# Designing a nanobody against Rheinheimera glutathione peroxidase

The target is glutathione peroxidase from Rheinheimera, possibly a single domain of it: MNDTVKNDTARPELPDRLSVNPRSKHYVAAIFEHDIGIKLNGKERFDVEEYCISEGWVKVAAAKALDRRGQPLLMTLKGTVEAFYR

The starting nanobody, numbered sequentially along its chain: QVQLQESGGGLVQAGGSLRLSCVASGRDASIYYLVWFRQAPGKERKFVAAIGRMVIHYAESVKGRFTISRDNAKNTVHLQMNSLKPEDTAVYYCHSSDVLLDEEYWGKGTQVTVSS

Modelled complex:
Amino acid sequence: MNDTVKNDTARPELPDRLSVNPRSKHYVAAIFEHDIGIKLNGKERFDVEEYCISEGWVKVAAAKALDRRGQPLLMTLKGTVEAFYR
Amino acid sequence: QVQLQESGGGLVQAGGSLRLSCVASGRDASIYYLVWFRQAPGKERKFVAAIGRMVIHYAESVKGRFTISRDNAKNTVHLQMNSLKPEDTAVYYCHSSDVLLDEEYWGKGTQVTVSS
Repeated sequence: MNDTVKNDTARPELPDRLSVNPRSKHYVAAIFEHDIGIKLNGKERFDVEEYCISEGWVKVAAAKALDRRGQPLLMTLKGTVEAFYR
Repeated sequence: QVQLQESGGGLVQAGGSLRLSCVASGRDASIYYLVWFRQAPGKERKFVAAIGRMVIHYAESVKGRFTISRDNAKNTVHLQMNSLKPEDTAVYYCHSSDVLLDEEYWGKGTQVTVSS
């Protein structure tokens, strides 16, 4: 057996809550080295900025709603959340 | 509101390449995610590829041949299509939406024709 698979098997367990924002305490850089998918109520979404499985929500960016600093406002959508590696 | 415009389609021989672009414009328009669909005559629209800030995903039929990418500075998403096959012939649409406004945005489409 070769020791060459270290990088191929080192996928962190997907957390209960994950954010794309590097300033968030829910940001986990190692996860974004892999392809993940997010479903809300059984339907895959591609606009998720943050999710929480136990609380049952995703946050998505509103295209035309910005805060005072020009950053997107996030909308919370409730439902059954699944996160997975592809 | 948000306007999407595709470009880069055309006629190409099998094995060739095309690069599609989708530009978002309008007051305060931003691309946080975008989905490419394609539609052959008489068929339903089919998913091709998606890019968001958390996810990138490809339809199985295009994996390894197509690459989606985003240029935030130009508010543009690209679809690089390599090793094109006749079955890739379709009108290609870009799509996004705004959950707050409950609106969907579609481009007018760009024709891709792959001859044998």

All structures and binding effects described here are computed predictions, not measurements.

Trial 1. The substitution H57D replaces a histidine in the binder's CDR2 that rests against target F46 and R86 and hydrogen-bonds to the latter. Carrying H57D, the binder is predicted to bind far worse than the starting sequence, which remains the parent. Aspartate could in principle pair with the arginine, but no reliable pose emerges to show what happens.

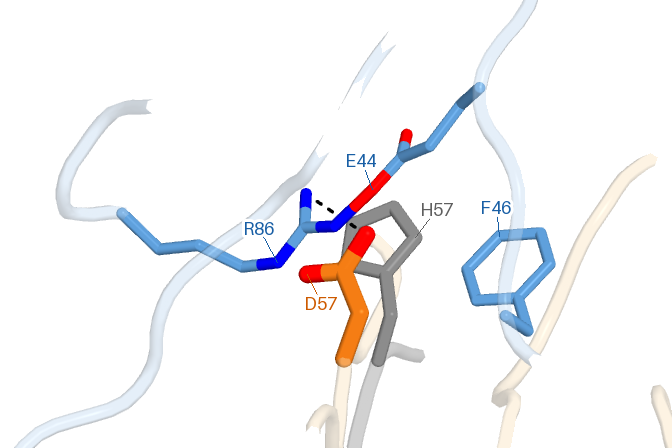
H57D beside target E44, F46 and R86, with the old side chain in gray, the new one in orange and target residues in blue. Dashes in these pictures mark polar contacts in a single prediction; a bond that most other predictions lack is treated as absent in the text.

Trial 2. Y32L changes a CDR1 tyrosine lying against target A61, A63 and P72. The variant is predicted to be affinity-enhancing and becomes the parent sequence. Leucine keeps target P72 and trades the alanines for L66, which binder S30 now touches too. Binder S96 and S97 gain hydrogen bonds to target K64, while binder D98 loses its own. The smaller hydrophobic side chain may let this target loop settle more snugly.

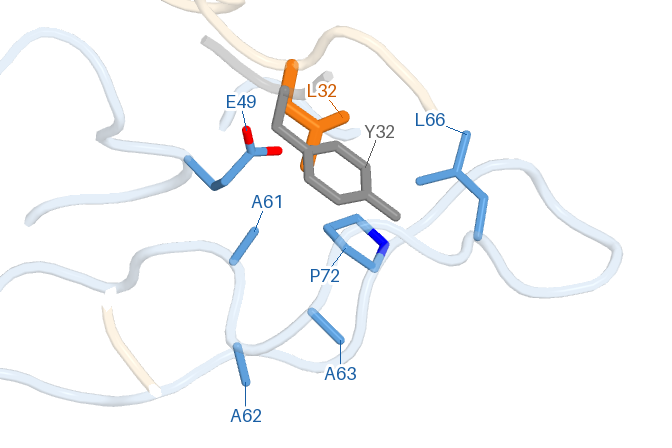
Y32L with target A61, A63, L66 and P72.

Trial 3. L100N and Y105K alter CDR3, where L100 sits against target A62 and M75 and Y105 only grazes target K64. Predicted binding goes down sharply, and the parent sequence stays. The complex cannot be modelled with confidence. A polar amide may suit the hydrophobic patch poorly, or the new lysine may repel target K64.

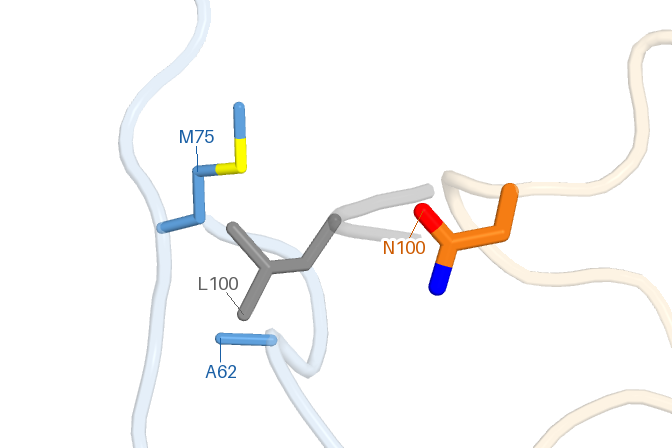
L100N near target A62 and M75, with the variant laid onto the earlier design's pose.

Trial 4. V55A, I56T and H57D rewrite a stretch of CDR2. Binder V55 touches target I36, G37 and F46, the I56 backbone hydrogen-bonds to target R86, and H57 meets target F46 and R86. This variant is expected to be a much weaker binder than the parent sequence and is dropped. T56 adds hydrogen bonds to target D35 and I36, and D57 forms a salt bridge with target R86. However, the pose shifts and CDR1 loses contacts with target D47, L66 and P72, which may outweigh those gains.

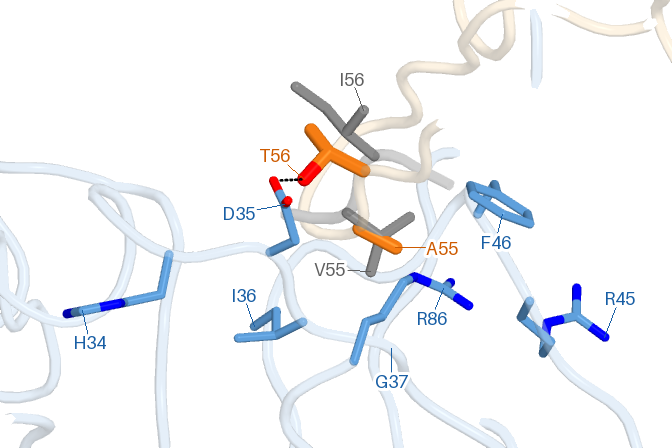
V55A and I56T among target D35, I36, G37, F46 and R86.

Trial 5. H57D is now tried with L32 in place, again removing the histidine that contacts target F46 and R86. With this substitution, modelled binding is severely impaired relative to the parent sequence, so it is not kept. No dependable pose is found, and Y32L is apparently not enough to accommodate the aspartate.

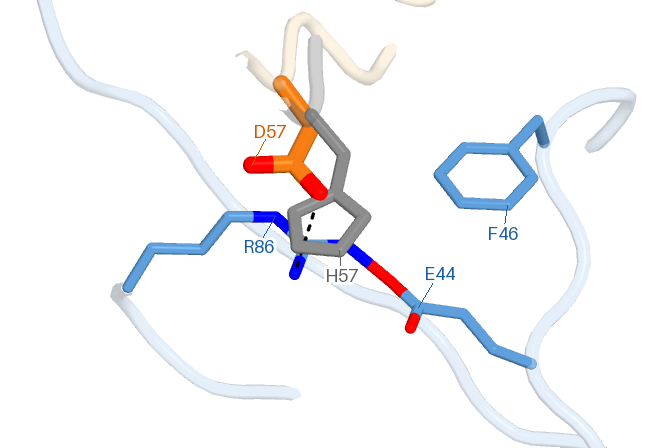
H57D with target E44, F46 and R86.

Trial 6. Y33S, I56Y and Y105G span all three CDRs. Y33 leans on target F46 and D47, the I56 backbone bonds to target R86, and Y105 brushes target K64. The combination is predicted to be affinity-lowering and is set aside. Y56 gains a hydrogen bond to target D35, but S33 no longer reaches target F46, G105 makes no lasting contact, and binder S96 and S97 lose their bonds to target K64. These losses plausibly exceed the gain.

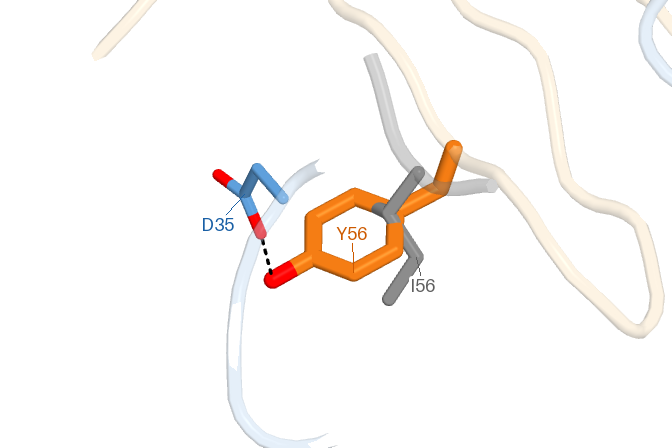
I56Y next to target D35.

Trial 7. H57D is paired with S97N, changing both the histidine against target F46 and R86 and a CDR3 serine whose backbone bonds to target K64. Predicted binding goes up, and both substitutions enter the parent sequence. D57 forms a salt bridge with target R86 despite the like charge of target E44 nearby. Binder V35, V55 and I56 gain contacts with target F46, I38 and I36, respectively. Only S97N separates this variant from trial 5, so it makes the difference when D57 is present. The contacts do not say why, since N97 keeps the same backbone bond.

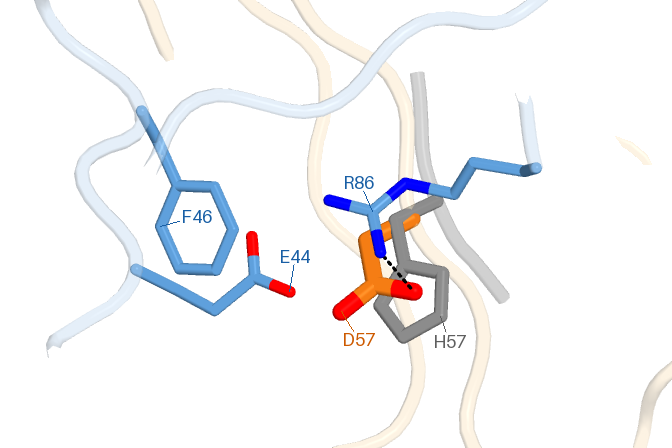
H57D alongside target E44, F46 and R86.

Trial 8. D28V, D98N and L100V all face one target segment. In CDR1, D28 touches target A65, while in CDR3, D98 skims target A62 to K64 and L100 holds target A62 through packing and a backbone hydrogen bond. The variant is modelled as a far weaker binder than the parent sequence and is discarded. With no trustworthy pose, the loss cannot be traced to any one substitution.

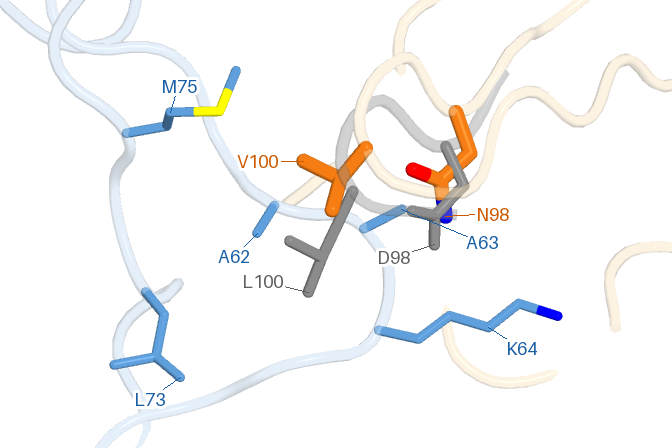
L100V and D98N near target A62, A63, K64 and M75.

Trial 9. V55A and I56T are combined with E104D in CDR3. V55 lies against target G37, I38 and F46, I56 touches target D35 and bonds through its backbone to target I36 and R86, and E104 has no stable partner. Carrying all three, the binder improves in predicted binding and becomes the parent sequence. A55 retains only target F46, T56 keeps its predecessor's contacts, and D104 stays unengaged. Elsewhere, binder V2 and S30 gain contacts with target K64, which may explain the benefit. The same CDR2 residues fared badly in trial 4, without N97 and D104, so context appears to matter.

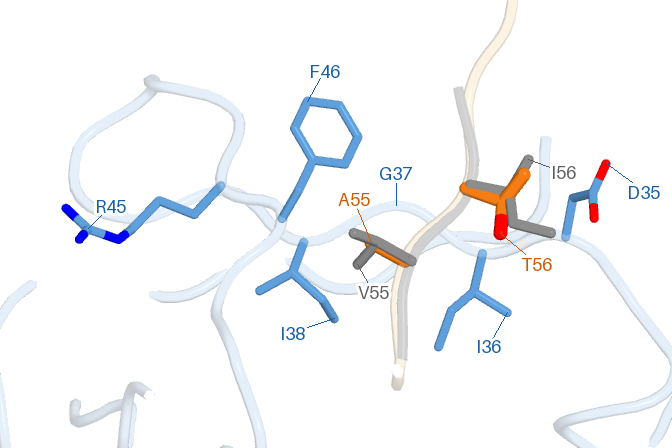
V55A and I56T with target D35, I36, G37, I38 and F46.

Trial 10. D28E, Y33G and R53F come together. D28 touches target A65 and Y33 meets target F46 and D47, while R53 in CDR2 rests on target V20, forms a salt bridge with target E49 and bonds to the backbone of target G70. The variant is computed to be strongly affinity-lowering and is not retained. No convincing complex results, perhaps because it gives up both aromatic packing and a charge pair.

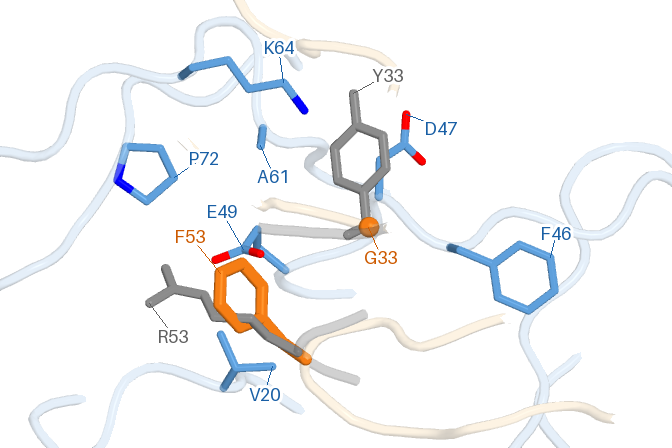
R53F and Y33G near target V20, F46, D47 and E49, with the variant laid onto the earlier design's pose.

Trial 11. D28A, L32N and Y33L are all in CDR1, where D28 contacts target A65, L32 target L66 and P72, and Y33 target F46 and D47. Expected binding falls steeply, leaving the parent sequence in place. The binder's placement is uncertain, though a polar asparagine seems a poor match for a surface of leucine and proline. The other substitutions may contribute too.

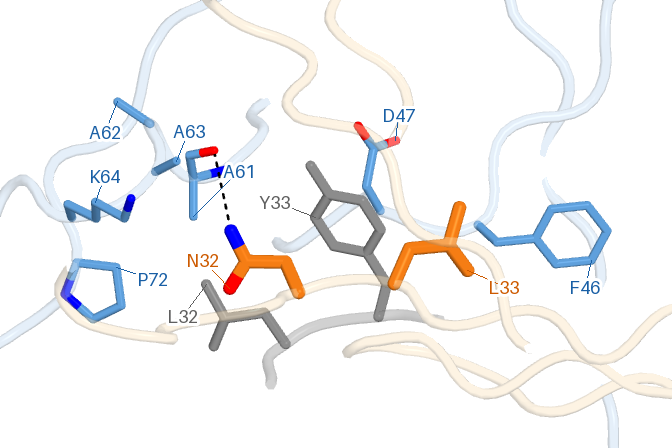
L32N and Y33L beside target F46, D47 and P72.

Trial 12. D28N and D57N turn two binder acids into amides, one against target A65 and the other paired with target R86. This variant is predicted to be a much weaker binder than the parent sequence and is dropped. N57 hydrogen-bonds to target I36 and R86, but the salt bridge is gone. The pose shifts, N28 loses steady contact, and binder S30 lets go of target K64 and L66. Either missing charge could be responsible.

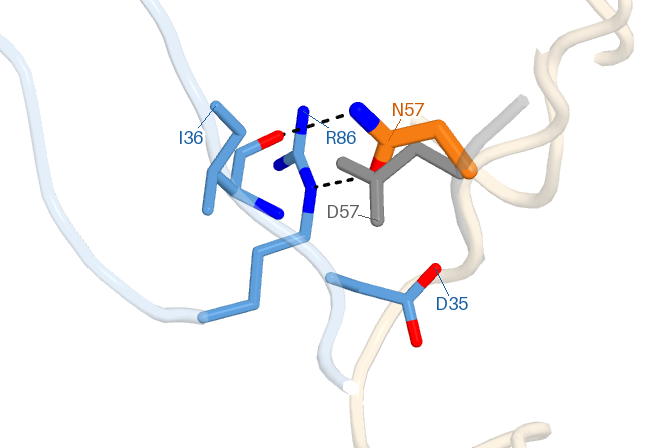
D57N with target D35, I36 and R86, with the old binder laid onto the new pose.

Trial 13. L32Y, A55V and N97S restore three starting residues. L32 currently sits on target L66 and P72, A55 touches target F46, and the N97 backbone bonds to target K64. With these reversions, predicted binding is greatly impaired, and the parent sequence stands. There is no reliable pose, but the result fits the earlier pattern of D57 faring poorly without N97.

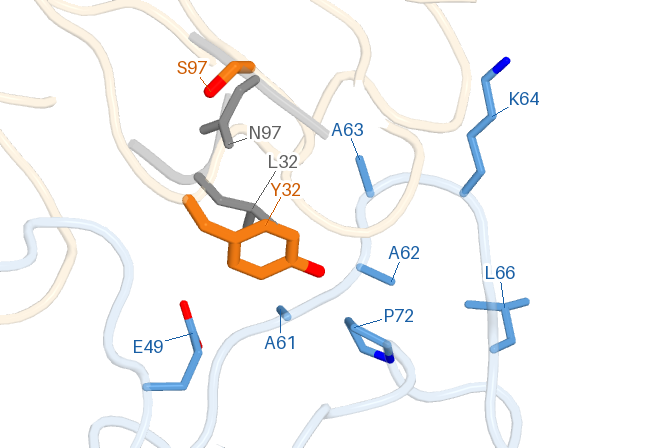
L32Y and N97S near target K64, L66 and P72.

Trial 14. L100P alone replaces the CDR3 leucine that lies against target A62 and shares a backbone hydrogen bond with it. The substitution is modelled as strongly affinity-lowering and is not carried forward. No clear binding geometry emerges. Proline lacks a backbone NH and restricts the loop's shape, so it may disrupt the backbone pairing as well as leucine's packing.

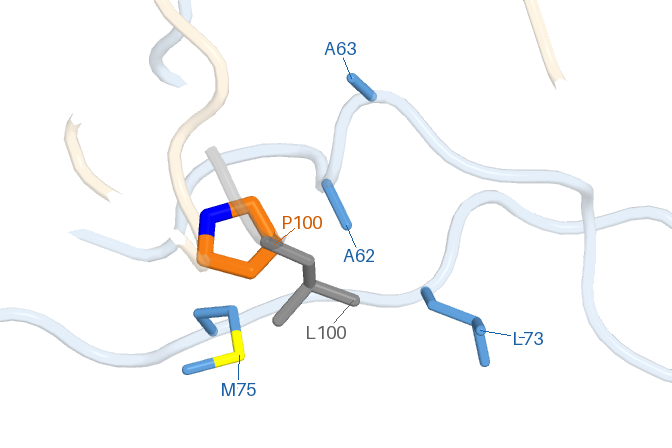
L100P with target A62, A63, L73 and M75.

Trial 15. D28L, Y33H and G52P change the aspartate at target A65, the tyrosine at target F46 and D47, and a CDR2 glycine in faint contact with target F46. Computed binding drops a long way, so the parent sequence is kept. The pose is unresolved. Proline might distort CDR2 just ahead of binder R53 and M54, but its effect cannot be separated from the others.

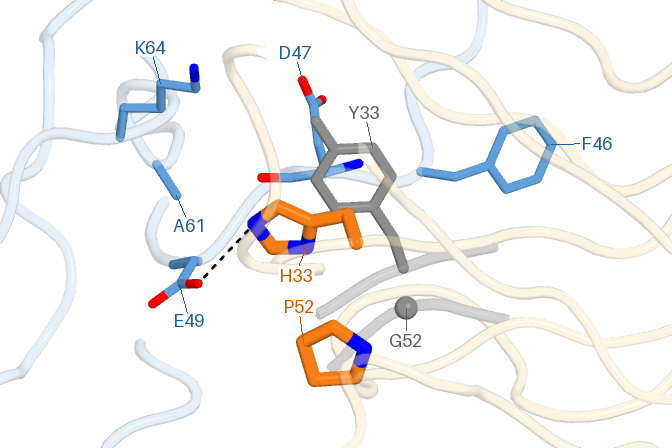
Y33H and G52P beside target F46, D47 and E49.

Trial 16. L32Y, R53S and A55V replace the leucine on target L66 and P72, the arginine paired with target E49, and the alanine on target F46. The resulting binder is expected to be far weaker than the parent sequence and is set aside. It finds no credible pose. Serine cannot supply arginine's salt bridge, although the two reversions, shared with trial 13, could also account for the loss.

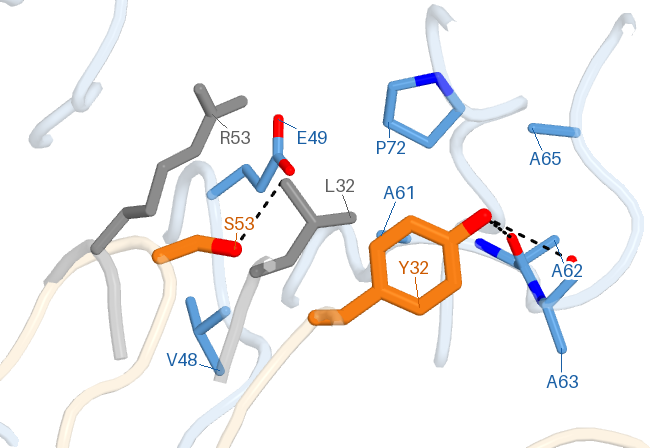
R53S and L32Y near target V48, E49 and P72.

Trial 17. D57R reverses the charge of a binder residue that touches target F46 and pairs with target R86, close to target E44. Carrying D57R, the binder is heavily impaired in predicted binding, and the parent sequence stays. Arginine forms a salt bridge with target E44 but puts a positive charge beside target R86, and CDR1 loses contacts with target A65 and L66. Complementing R86 seems to matter more than complementing E44.

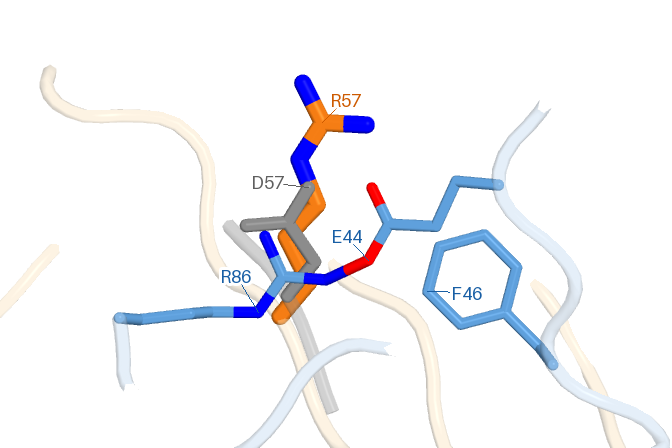
D57R with target E44, F46 and R86.

Trial 18. D28H and L100F put rings in place of the binder residues touching target A65 and A62, respectively. The pair is predicted to lower affinity greatly and is not adopted. F100 contacts target A61, A62 and M75 but loses the backbone bond to A62, and H28 has no steady partner. The pose shifts, and binder V2 and S30 lose contacts with target K64. Broader packing apparently does not make up for the altered alignment, whichever substitution causes it.

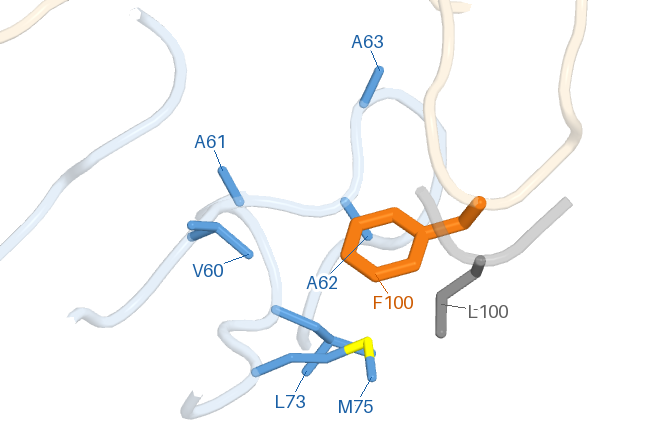
L100F among target A61, A62, L73 and M75.

The best design overall comes from trial 9 and carries Y32L, V55A, I56T, H57D, S97N and E104D. It is predicted to bind far better than the starting nanobody, with a confidently modelled interface.

Its sequence is: QVQLQESGGGLVQAGGSLRLSCVASGRDASILYLVWFRQAPGKERKFVAAIGRMATDYAESVKGRFTISRDNAKNTVHLQMNSLKPEDTAVYYCHSNDVLLDEDYWGKGTQVTVSS

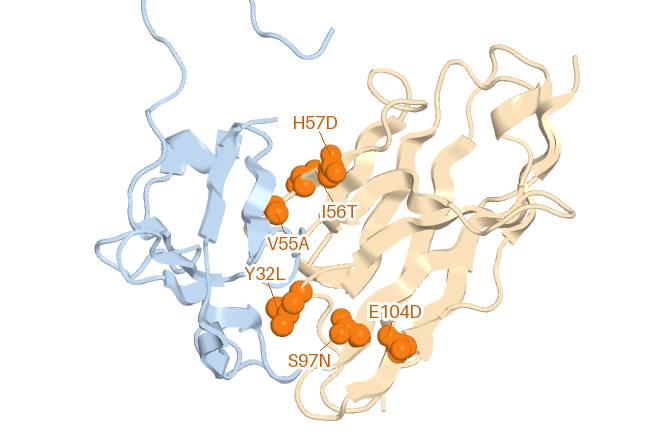
The whole final complex, with the target in pale blue, the binder in pale orange and side chains that differ from the start as orange spheres.

For this target, the predictions favor a CDR2 that combines hydrophobic packing with matched charges. Binder M54, which is never varied, nestles among target residues including L18, V20, F32, I36, I38, V48 and Y51. Binder Y33, A50 and A55 gather around target F46, and T56 pairs its backbone with target I36. A positive side chain at binder position 53 complements target E49, while aspartate at 57 complements target R86, though it is favored only alongside binder N97.

The predictions also favor a close hold on the target's loop from A62 to L66. That means leucine at binder position 32 against target L66 and P72, hydrogen bonds from binder S30, S96 and N97 to target K64, and leucine at 100 with its backbone paired to target A62.

The clearest things to avoid are proline at binder position 100, arginine at 57, and D57 without N97. Every variant that replaces binder D28, Y33 or R53 also loses predicted binding, although none tests those positions alone. A new local contact appears to be worth little when it loosens CDR1's grip on the target loop.